Scientist: The surface this minibinder covers is a largely hydrophobic stretch of β-strands on a bacterial DUF503 domain-containing protein.

The target sequence is: MNVGVLILILQIPGCSSLKEKRGRLKPLLSRLQKEFKLSAAEVDDHDIWGRTVVACALVSNNAQHTQSALQKVANWVEREWRDMQLEDAQIEII

The starting binder is: GSLESIFKKLGNTLLEHIIIFLFFLVFIRRKKKNSKEYKEYKKDAKEFYKELKELLKENEGFDKEEQKEFKEFLKKLLDKVFKSQ

Here is the predicted structure of the unmutated complex.
């Protein structure tokens, strides 16, 4: 049994308040949870308007499959979530 | 008790704490053992682990067997990360 962790470091261009940040962040977290069936939350930079750090978790019996699945999520965020800019994505299997 | 089913039953507060705990474990694995950063993250991870245990006790959605399984899982992750260095 493995836990895959995806860390997404995202810039939020033009964001001018914490209220606006939460409004942009909530749809991303919802999409990660519902479409990709990940557990997801903001884990750092909570008080920074233009940046967020999101972590996602996936529990699996297959570390290689988990690695591939999380890479696909990172690729999707970079290509499709144009409301934000992906600065970095890190995948760890614990 | 599948760990996957336990993760699905998590309330918002417990889920957030678990994800932050996992985030700290990732950072600990990347730090040089016994560095200042490693020691600080190790302390924080242990504090989060204690908080997770208390939140799990207070959660009415888990029976005693599920609580035990999840506590053992969290302990196993903590040990795996600290022993891997």
């Amino acid at each position: 049994m493995n836990v895959g962790v995806l860390i997404l470091i995202l810039q939020i261009p033009g964001c001018s308040s914490l209220k606006e940040k939460r409004g942009r962040l909530k749809p991303l977290l919802s999409r990660l949870q519902k479409e990709f069936k990940l557990s997801a939350a903001e884990v750092d930079d909570h008080d920074i308007w233009g940046r967020t750090v999101v972590a996602c978790a996936l529990v699996s019996n297959n570390a290689q499959h988990t690695q591939s699945a999380l890479q696909k999520v990172a690729n999707w965020v970079e290509r499709e979530w144009r409301d934000m800019q992906l600065e970095d994505a890190q995948i760890e299997i614990i | 008790g599948s760990l996957e089913s336990i993760f699905k039953k998590l309330g918002n507060t417990l889920l957030e704490h678990i994800i932050i705990f996992l985030f700290f474990l990732v950072f600990i694995r990347r730090k040089k053992k016994n560095s200042k950063e490693y020691k600080e993250y190790k302390k924080d991870a242990k504090e989060f682990y204690k908080e997770l245990k208390e939140l799990l006790k207070e959660n009415e959605g888990f029976d005693k067997e599920e609580q035990k399984e999840f506590k053992e899982f969290l302990k196993k992750l903590l040990d795996k990360v600290f022993k891997s260095q």

How does it sit?

Colleague: Its second helix lies across the strands, flanked by the first and fourth. All structures and binding effects here are computed, with nothing measured. Each variant is compared with the incumbent, the best design so far.

Scientist: Does R29Q make this binder stickier?

Colleague: Yes, it is predicted to be stickier and becomes the incumbent. In helix 2, Arg29 forms a salt bridge with target Glu92 and a hydrogen bond to the Ile93 backbone. Glutamine only grazes that strand, while binder Val26 gains packing against Ile94. Those contacts don't readily explain the improvement.

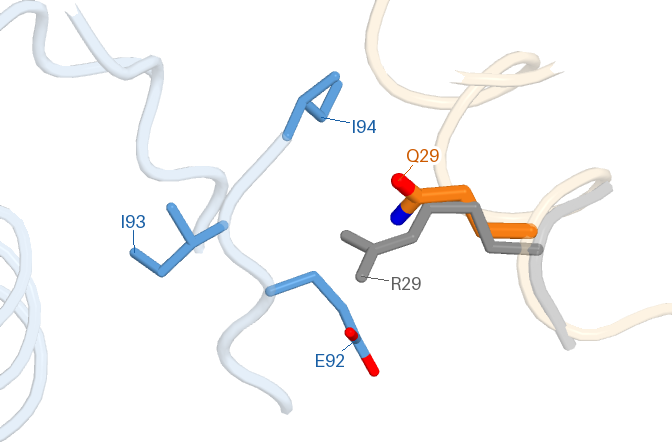
R29Q beside target Glu92, Ile93 and Ile94, with the old side chain gray, the new one orange and target residues blue. Dashes in these pictures mark polar contacts in a single prediction; the description keeps to bonds found in a majority of the models.

Scientist: Does binding survive E4D intact?

Colleague: Yes, predicted binding is about the same, so the incumbent stays. Glu4 in helix 1 only brushes target Val59, and the shorter aspartate makes no lasting contact.

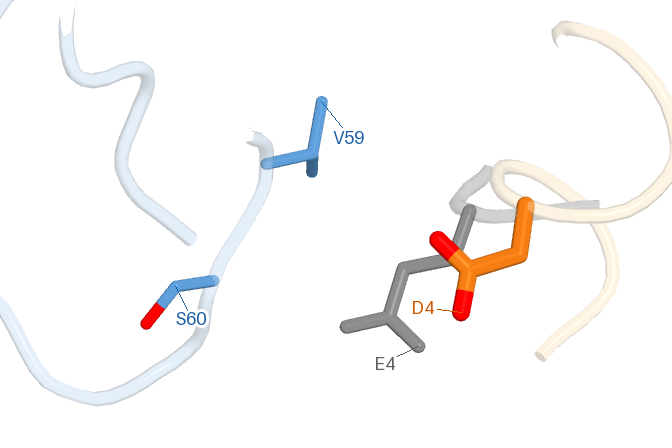
E4D with target Val59 and Ser60.

Scientist: How would F73Q change engagement with the target?

Colleague: It weakens modelled engagement. Phe73 in helix 4 rests against target Val3, whereas glutamine merely skims Met1. A polar amide probably covers this hydrophobic spot poorly.

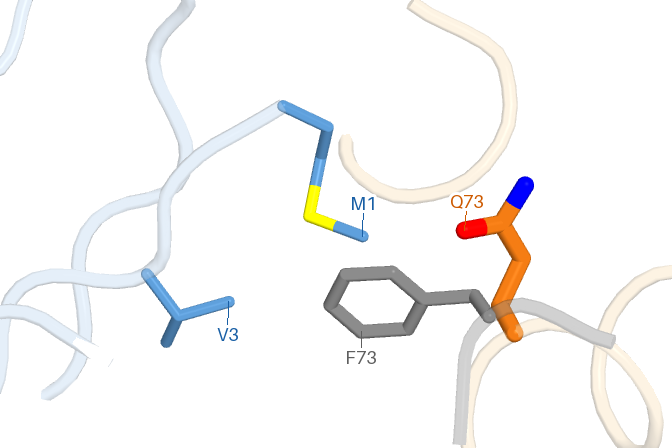
F73Q with target Met1 and Val3.

Scientist: Can I order F23R without worrying about losing binding?

Colleague: No, predicted binding drops sharply. Phe23 in helix 2 lies against target Ile7, Val43 and Val53, and the arginine variant has no reliable placement. Burying a charge among those side chains is probably costly.

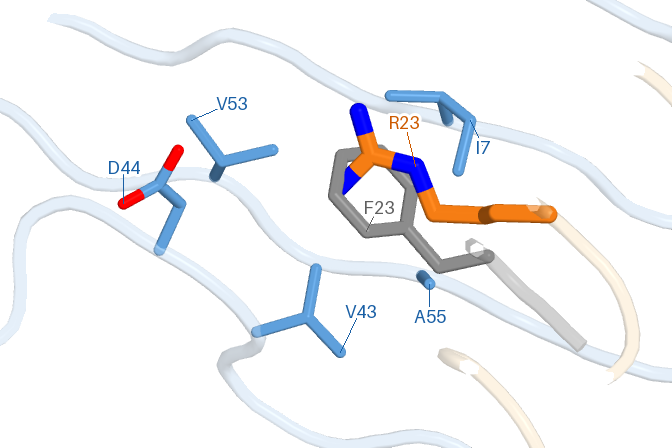
F23R with target Ile7, Val43, Asp44, Val53 and Ala55.

Scientist: Is the binder stickier with F73W?

Colleague: No, it is predicted to be less sticky. Tryptophan still meets target Val3, but binder Leu77 loses its contact there. Together with the glutamine result, this suggests the position needs both hydrophobicity and the right size.

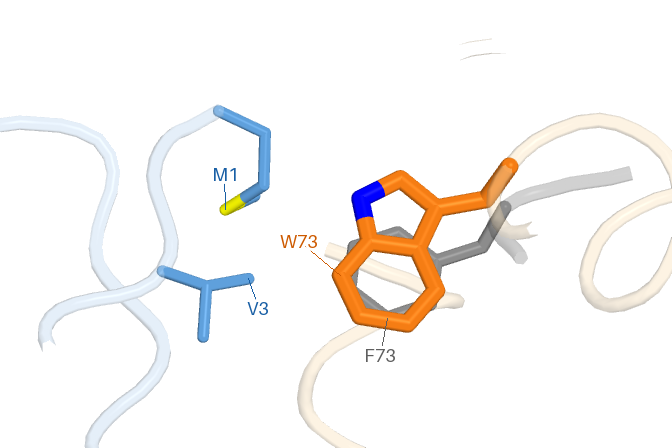
F73W with target Met1 and Val3.

Scientist: Does binding come through F7K intact?

Colleague: No, it weakens greatly in the prediction. Phe7 in helix 1 covers target Val59, and with lysine the complex cannot be modelled with confidence. A flexible, charged chain seems a poor replacement for the ring.

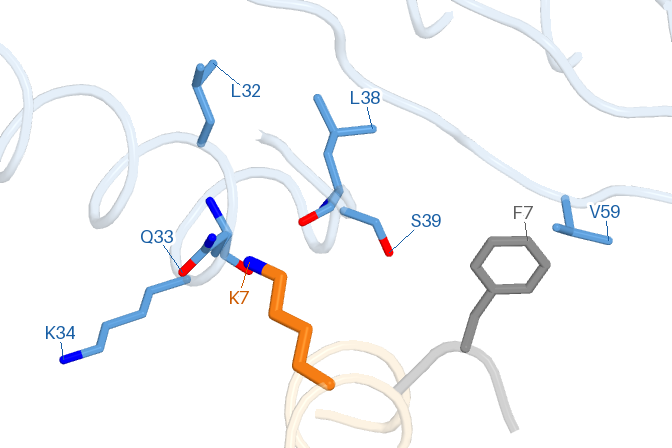
F7K laid onto the earlier design's pose, with nearby target residues including Ser39 and Val59.

Scientist: What would F7L do to engagement?

Colleague: It greatly weakens computed engagement. Leucine hardly reaches target Ser39 and Val59. Binder Leu3 loses Met1 and Leu77 loses Ile94, although Ile19 gains Val43 and Arg30 gains packing on Gln90. Hydrophobicity alone seems insufficient, so the ring's size or shape probably matters.

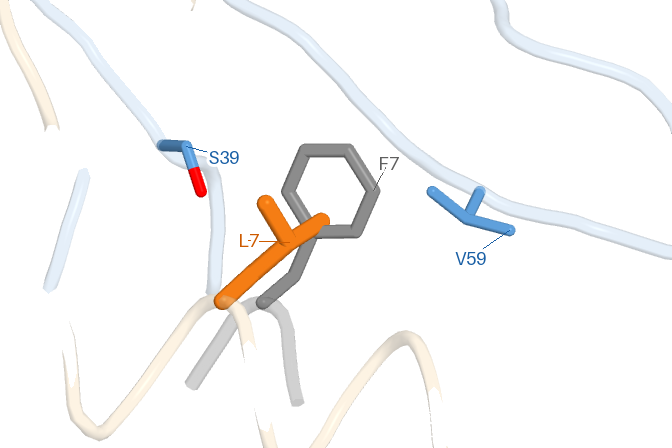
F7L with target Ser39 and Val59.

Scientist: Can I order I20P without risking binding?

Colleague: Yes, binding is predicted to improve, making this the incumbent. Proline rests on target Val43 as isoleucine does, while binder Leu22 loses Val3. Proline usually strains or bends a helix, and the contacts leave its benefit in helix 2 unexplained.

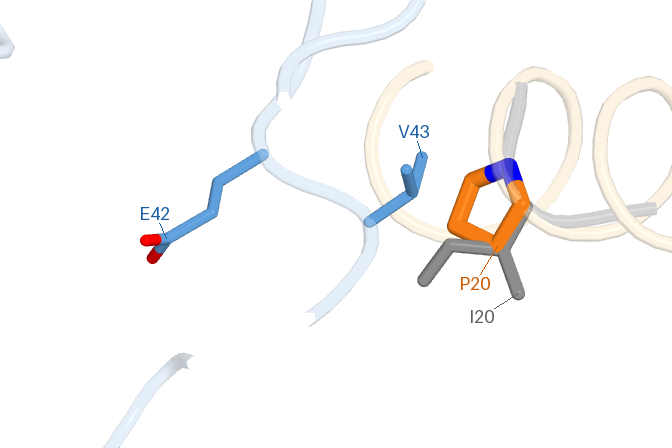
I20P with target Glu42 and Val43.

Scientist: Do Q29A and K80H together make it stickier?

Colleague: No, the predicted grip is far weaker. In the incumbent, Gln29 touches the target only lightly, while Lys80 in helix 4 hydrogen-bonds to Asn2 and the Ile94 backbone and also lies against Ile94. The variant has no dependable pose. Histidine may lack lysine's reach, but neither substitution can be blamed individually.

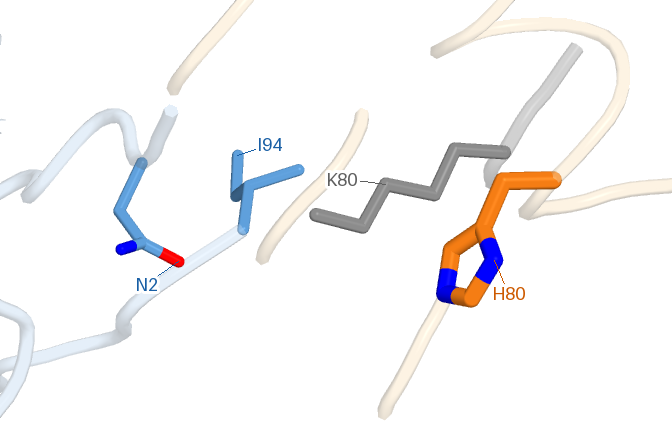
K80H with target Asn2 and Ile94.

Scientist: Does binding survive I19V?

Colleague: Yes, and it improves in the model, giving a new incumbent. Valine keeps isoleucine's contacts with target Ser39, Ala40, Ala41 and Ala55, and binder Gln29 gains a hydrogen bond to the Ile93 backbone. The smaller side chain may let helix 2 settle better over these small residues.

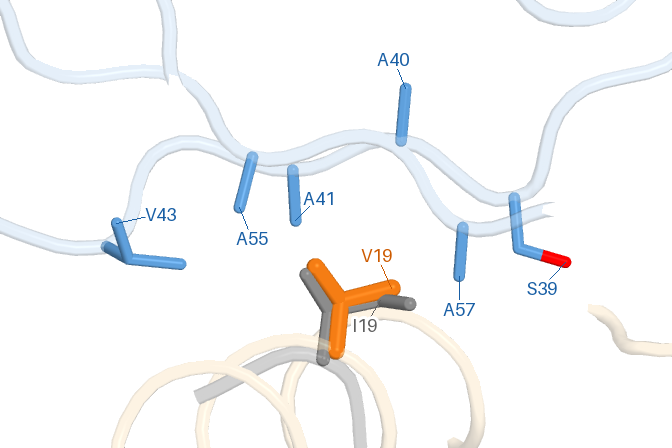
I19V with target Ser39, Ala40, Ala41, Val43, Ala55 and Ala57.

Scientist: How would L15Y with K80R change engagement?

Colleague: The pair weakens predicted engagement. Leu15 in helix 2 sits against target Ser39, whereas tyrosine only skims Gln33, Ala40 and Ala41. Arg80 keeps the hydrogen bond to the Ile94 backbone and adds one to the Met1 backbone, but loses lysine's packing on Ile94. Binder Phe73 gains Val59. Lost packing at either substituted position could be responsible.

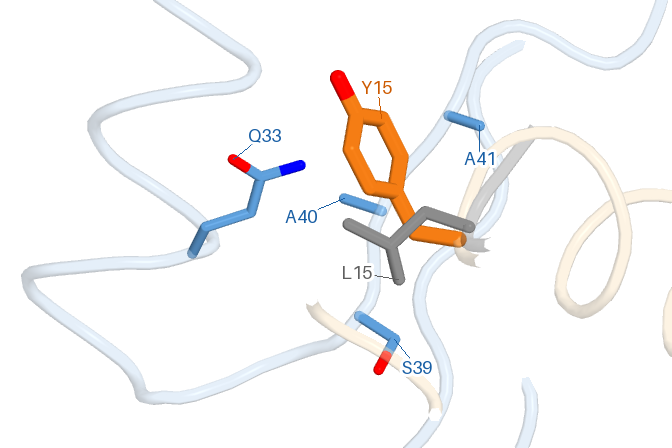
L15Y with target Gln33, Ser39, Ala40 and Ala41.

Scientist: Could I order I18V with F23Y and keep binding?

Colleague: Yes, binding is expected to improve, and both enter the incumbent. Position 18 in helix 2 has no stable target contact either way. Tyr23 keeps phenylalanine's packing against target Ile7 and Val43, consistent with an aromatic ring suiting that patch. The contacts don't show which substitution helps, or why.

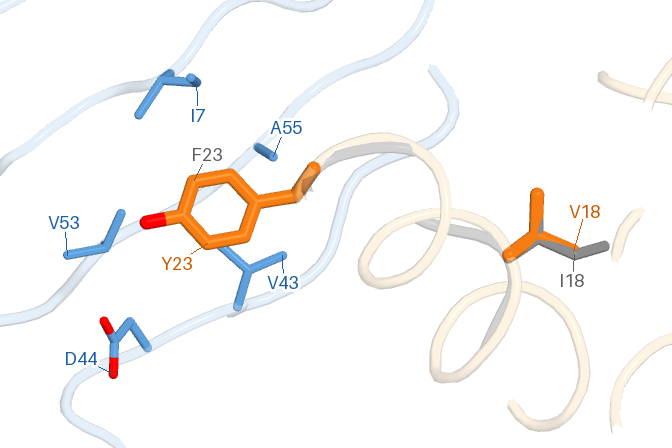
F23Y and I18V, with target Ile7, Val43, Asp44, Val53 and Ala55.

Scientist: Does L15K make it stickier?

Colleague: No, it comes out less sticky in the model. Lysine keeps the contact with target Ser39 and adds packing and a hydrogen bond with Gln33, but binder Arg30 loses packing against Glu92. An exposed hydrogen bond competes with water and may not repay the loss of leucine's compact, nonpolar surface.

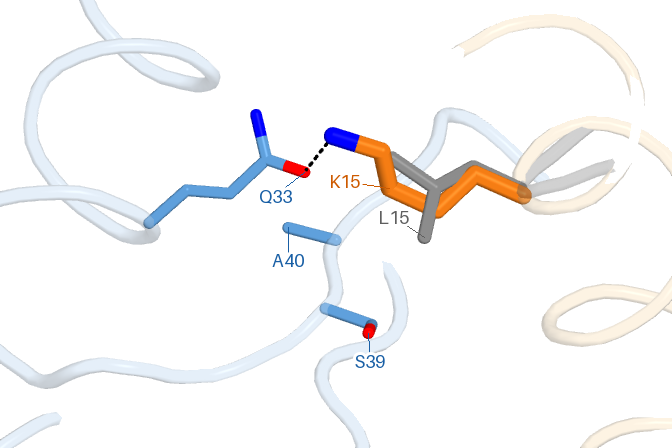
L15K with target Gln33, Ser39 and Ala40.

Scientist: Does R30K leave binding intact?

Colleague: Yes, predicted binding holds about steady, and the incumbent keeps arginine. At this helix 2 position, both residues hydrogen-bond to target Gln90 and make packing and a salt bridge with Glu92. Either long, positive side chain appears to serve.

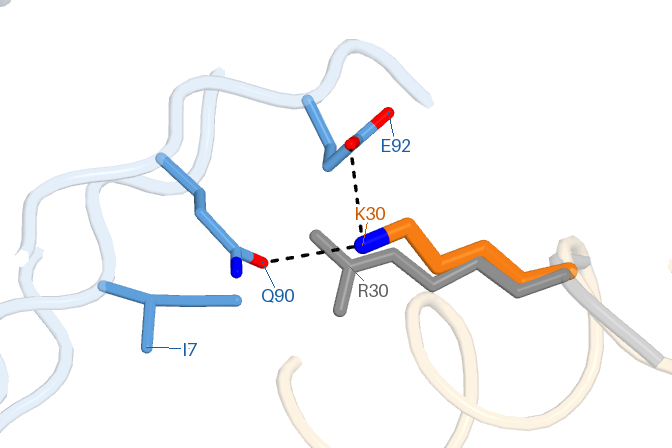
R30K with target Ile7, Gln90 and Glu92.

Scientist: How does K75D affect engagement?

Colleague: Computed engagement weakens. Neither residue makes a lasting target contact from this helix 4 position, but binder Phe73 loses Met1 while Leu3 gains Val59. The effect may be indirect, since aspartate reverses the charge and is a poorer helix former.

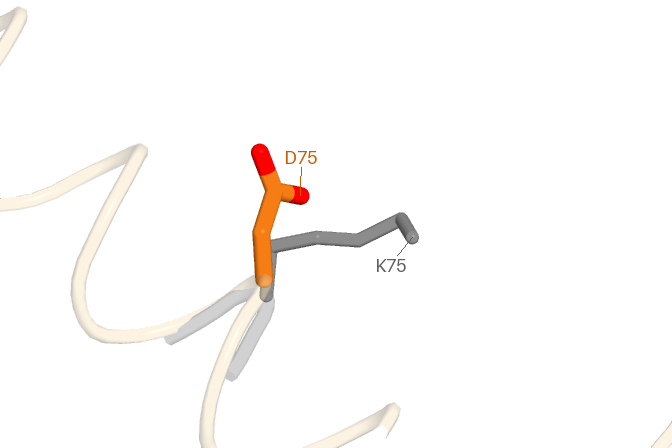
K75D, with no target residue close enough to be drawn.

Scientist: Can I order L25M without losing binding?

Colleague: No, the prediction is a large drop. Leu25 in helix 2 sits against target Ile94, which methionine scarcely touches. Binder Phe73 loses Met1, Leu77 loses Val3 and Lys80 loses packing on Ile94. Leu3, Leu22 and Tyr23 gain Val59, Val3 and Ala55, respectively. Branched leucine may help hold helix 4 in place against the target.

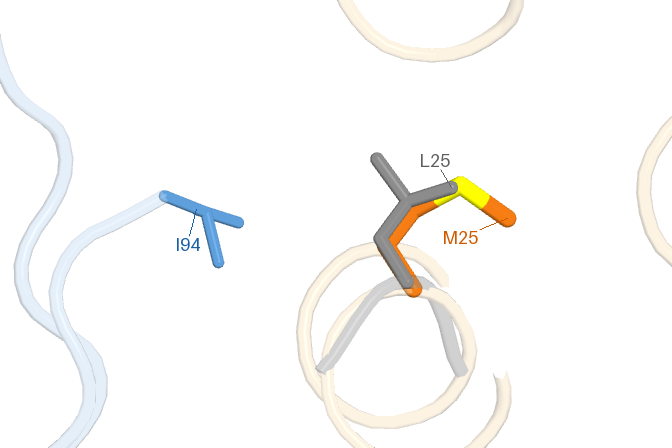
L25M with target Ile94.

Scientist: Which design is best overall?

Colleague: The incumbent carrying I18V, I19V, I20P, F23Y and R29Q. Its predicted binding is far better than the starting design's, and its interface is modelled with confidence.

Its sequence is: GSLESIFKKLGNTLLEHVVPFLYFLVFIQRKKKNSKEYKEYKKDAKEFYKELKELLKENEGFDKEEQKEFKEFLKKLLDKVFKSQ

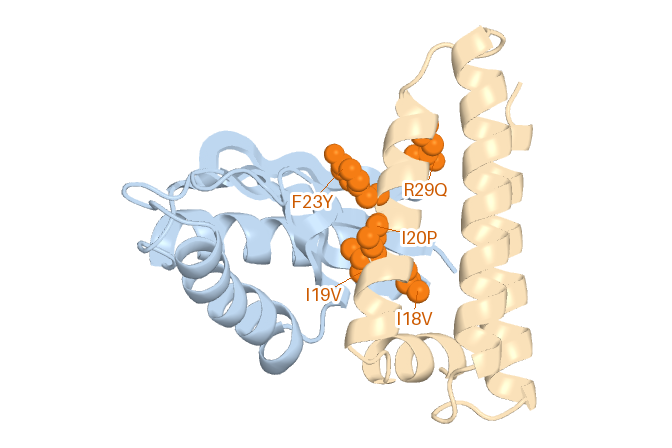
The final complex, with the target pale blue, the binder pale orange and side chains that differ from the start as orange spheres.

Scientist: What does this target want from a binder?

Colleague: The predictions favor closely fitted nonpolar side chains across its strands. That means Phe7 over target Val59, Phe73 over Val3, and an aromatic ring at binder position 23 over Ile7 and Val43. They favor Leu15 against Ser39, a compact Val19 over Ala40, Ala41 and Ala55, and Pro20 against Val43.

Around target Ile94, the model places Leu25, Val26, Leu77 and Lys80, although Lys80 is never varied alone. Either arginine or lysine at binder position 30 suits Gln90 and Glu92, while position 29 does better with glutamine than with a salt-bridging arginine.

The predictions argue against positive charge at binder positions 7, 15 and 23, glutamine at 73 and aspartate at 75. They also warn against treating hydrophobic residues as interchangeable, since leucine at 7, methionine at 25 and tryptophan at 73 all lower predicted binding.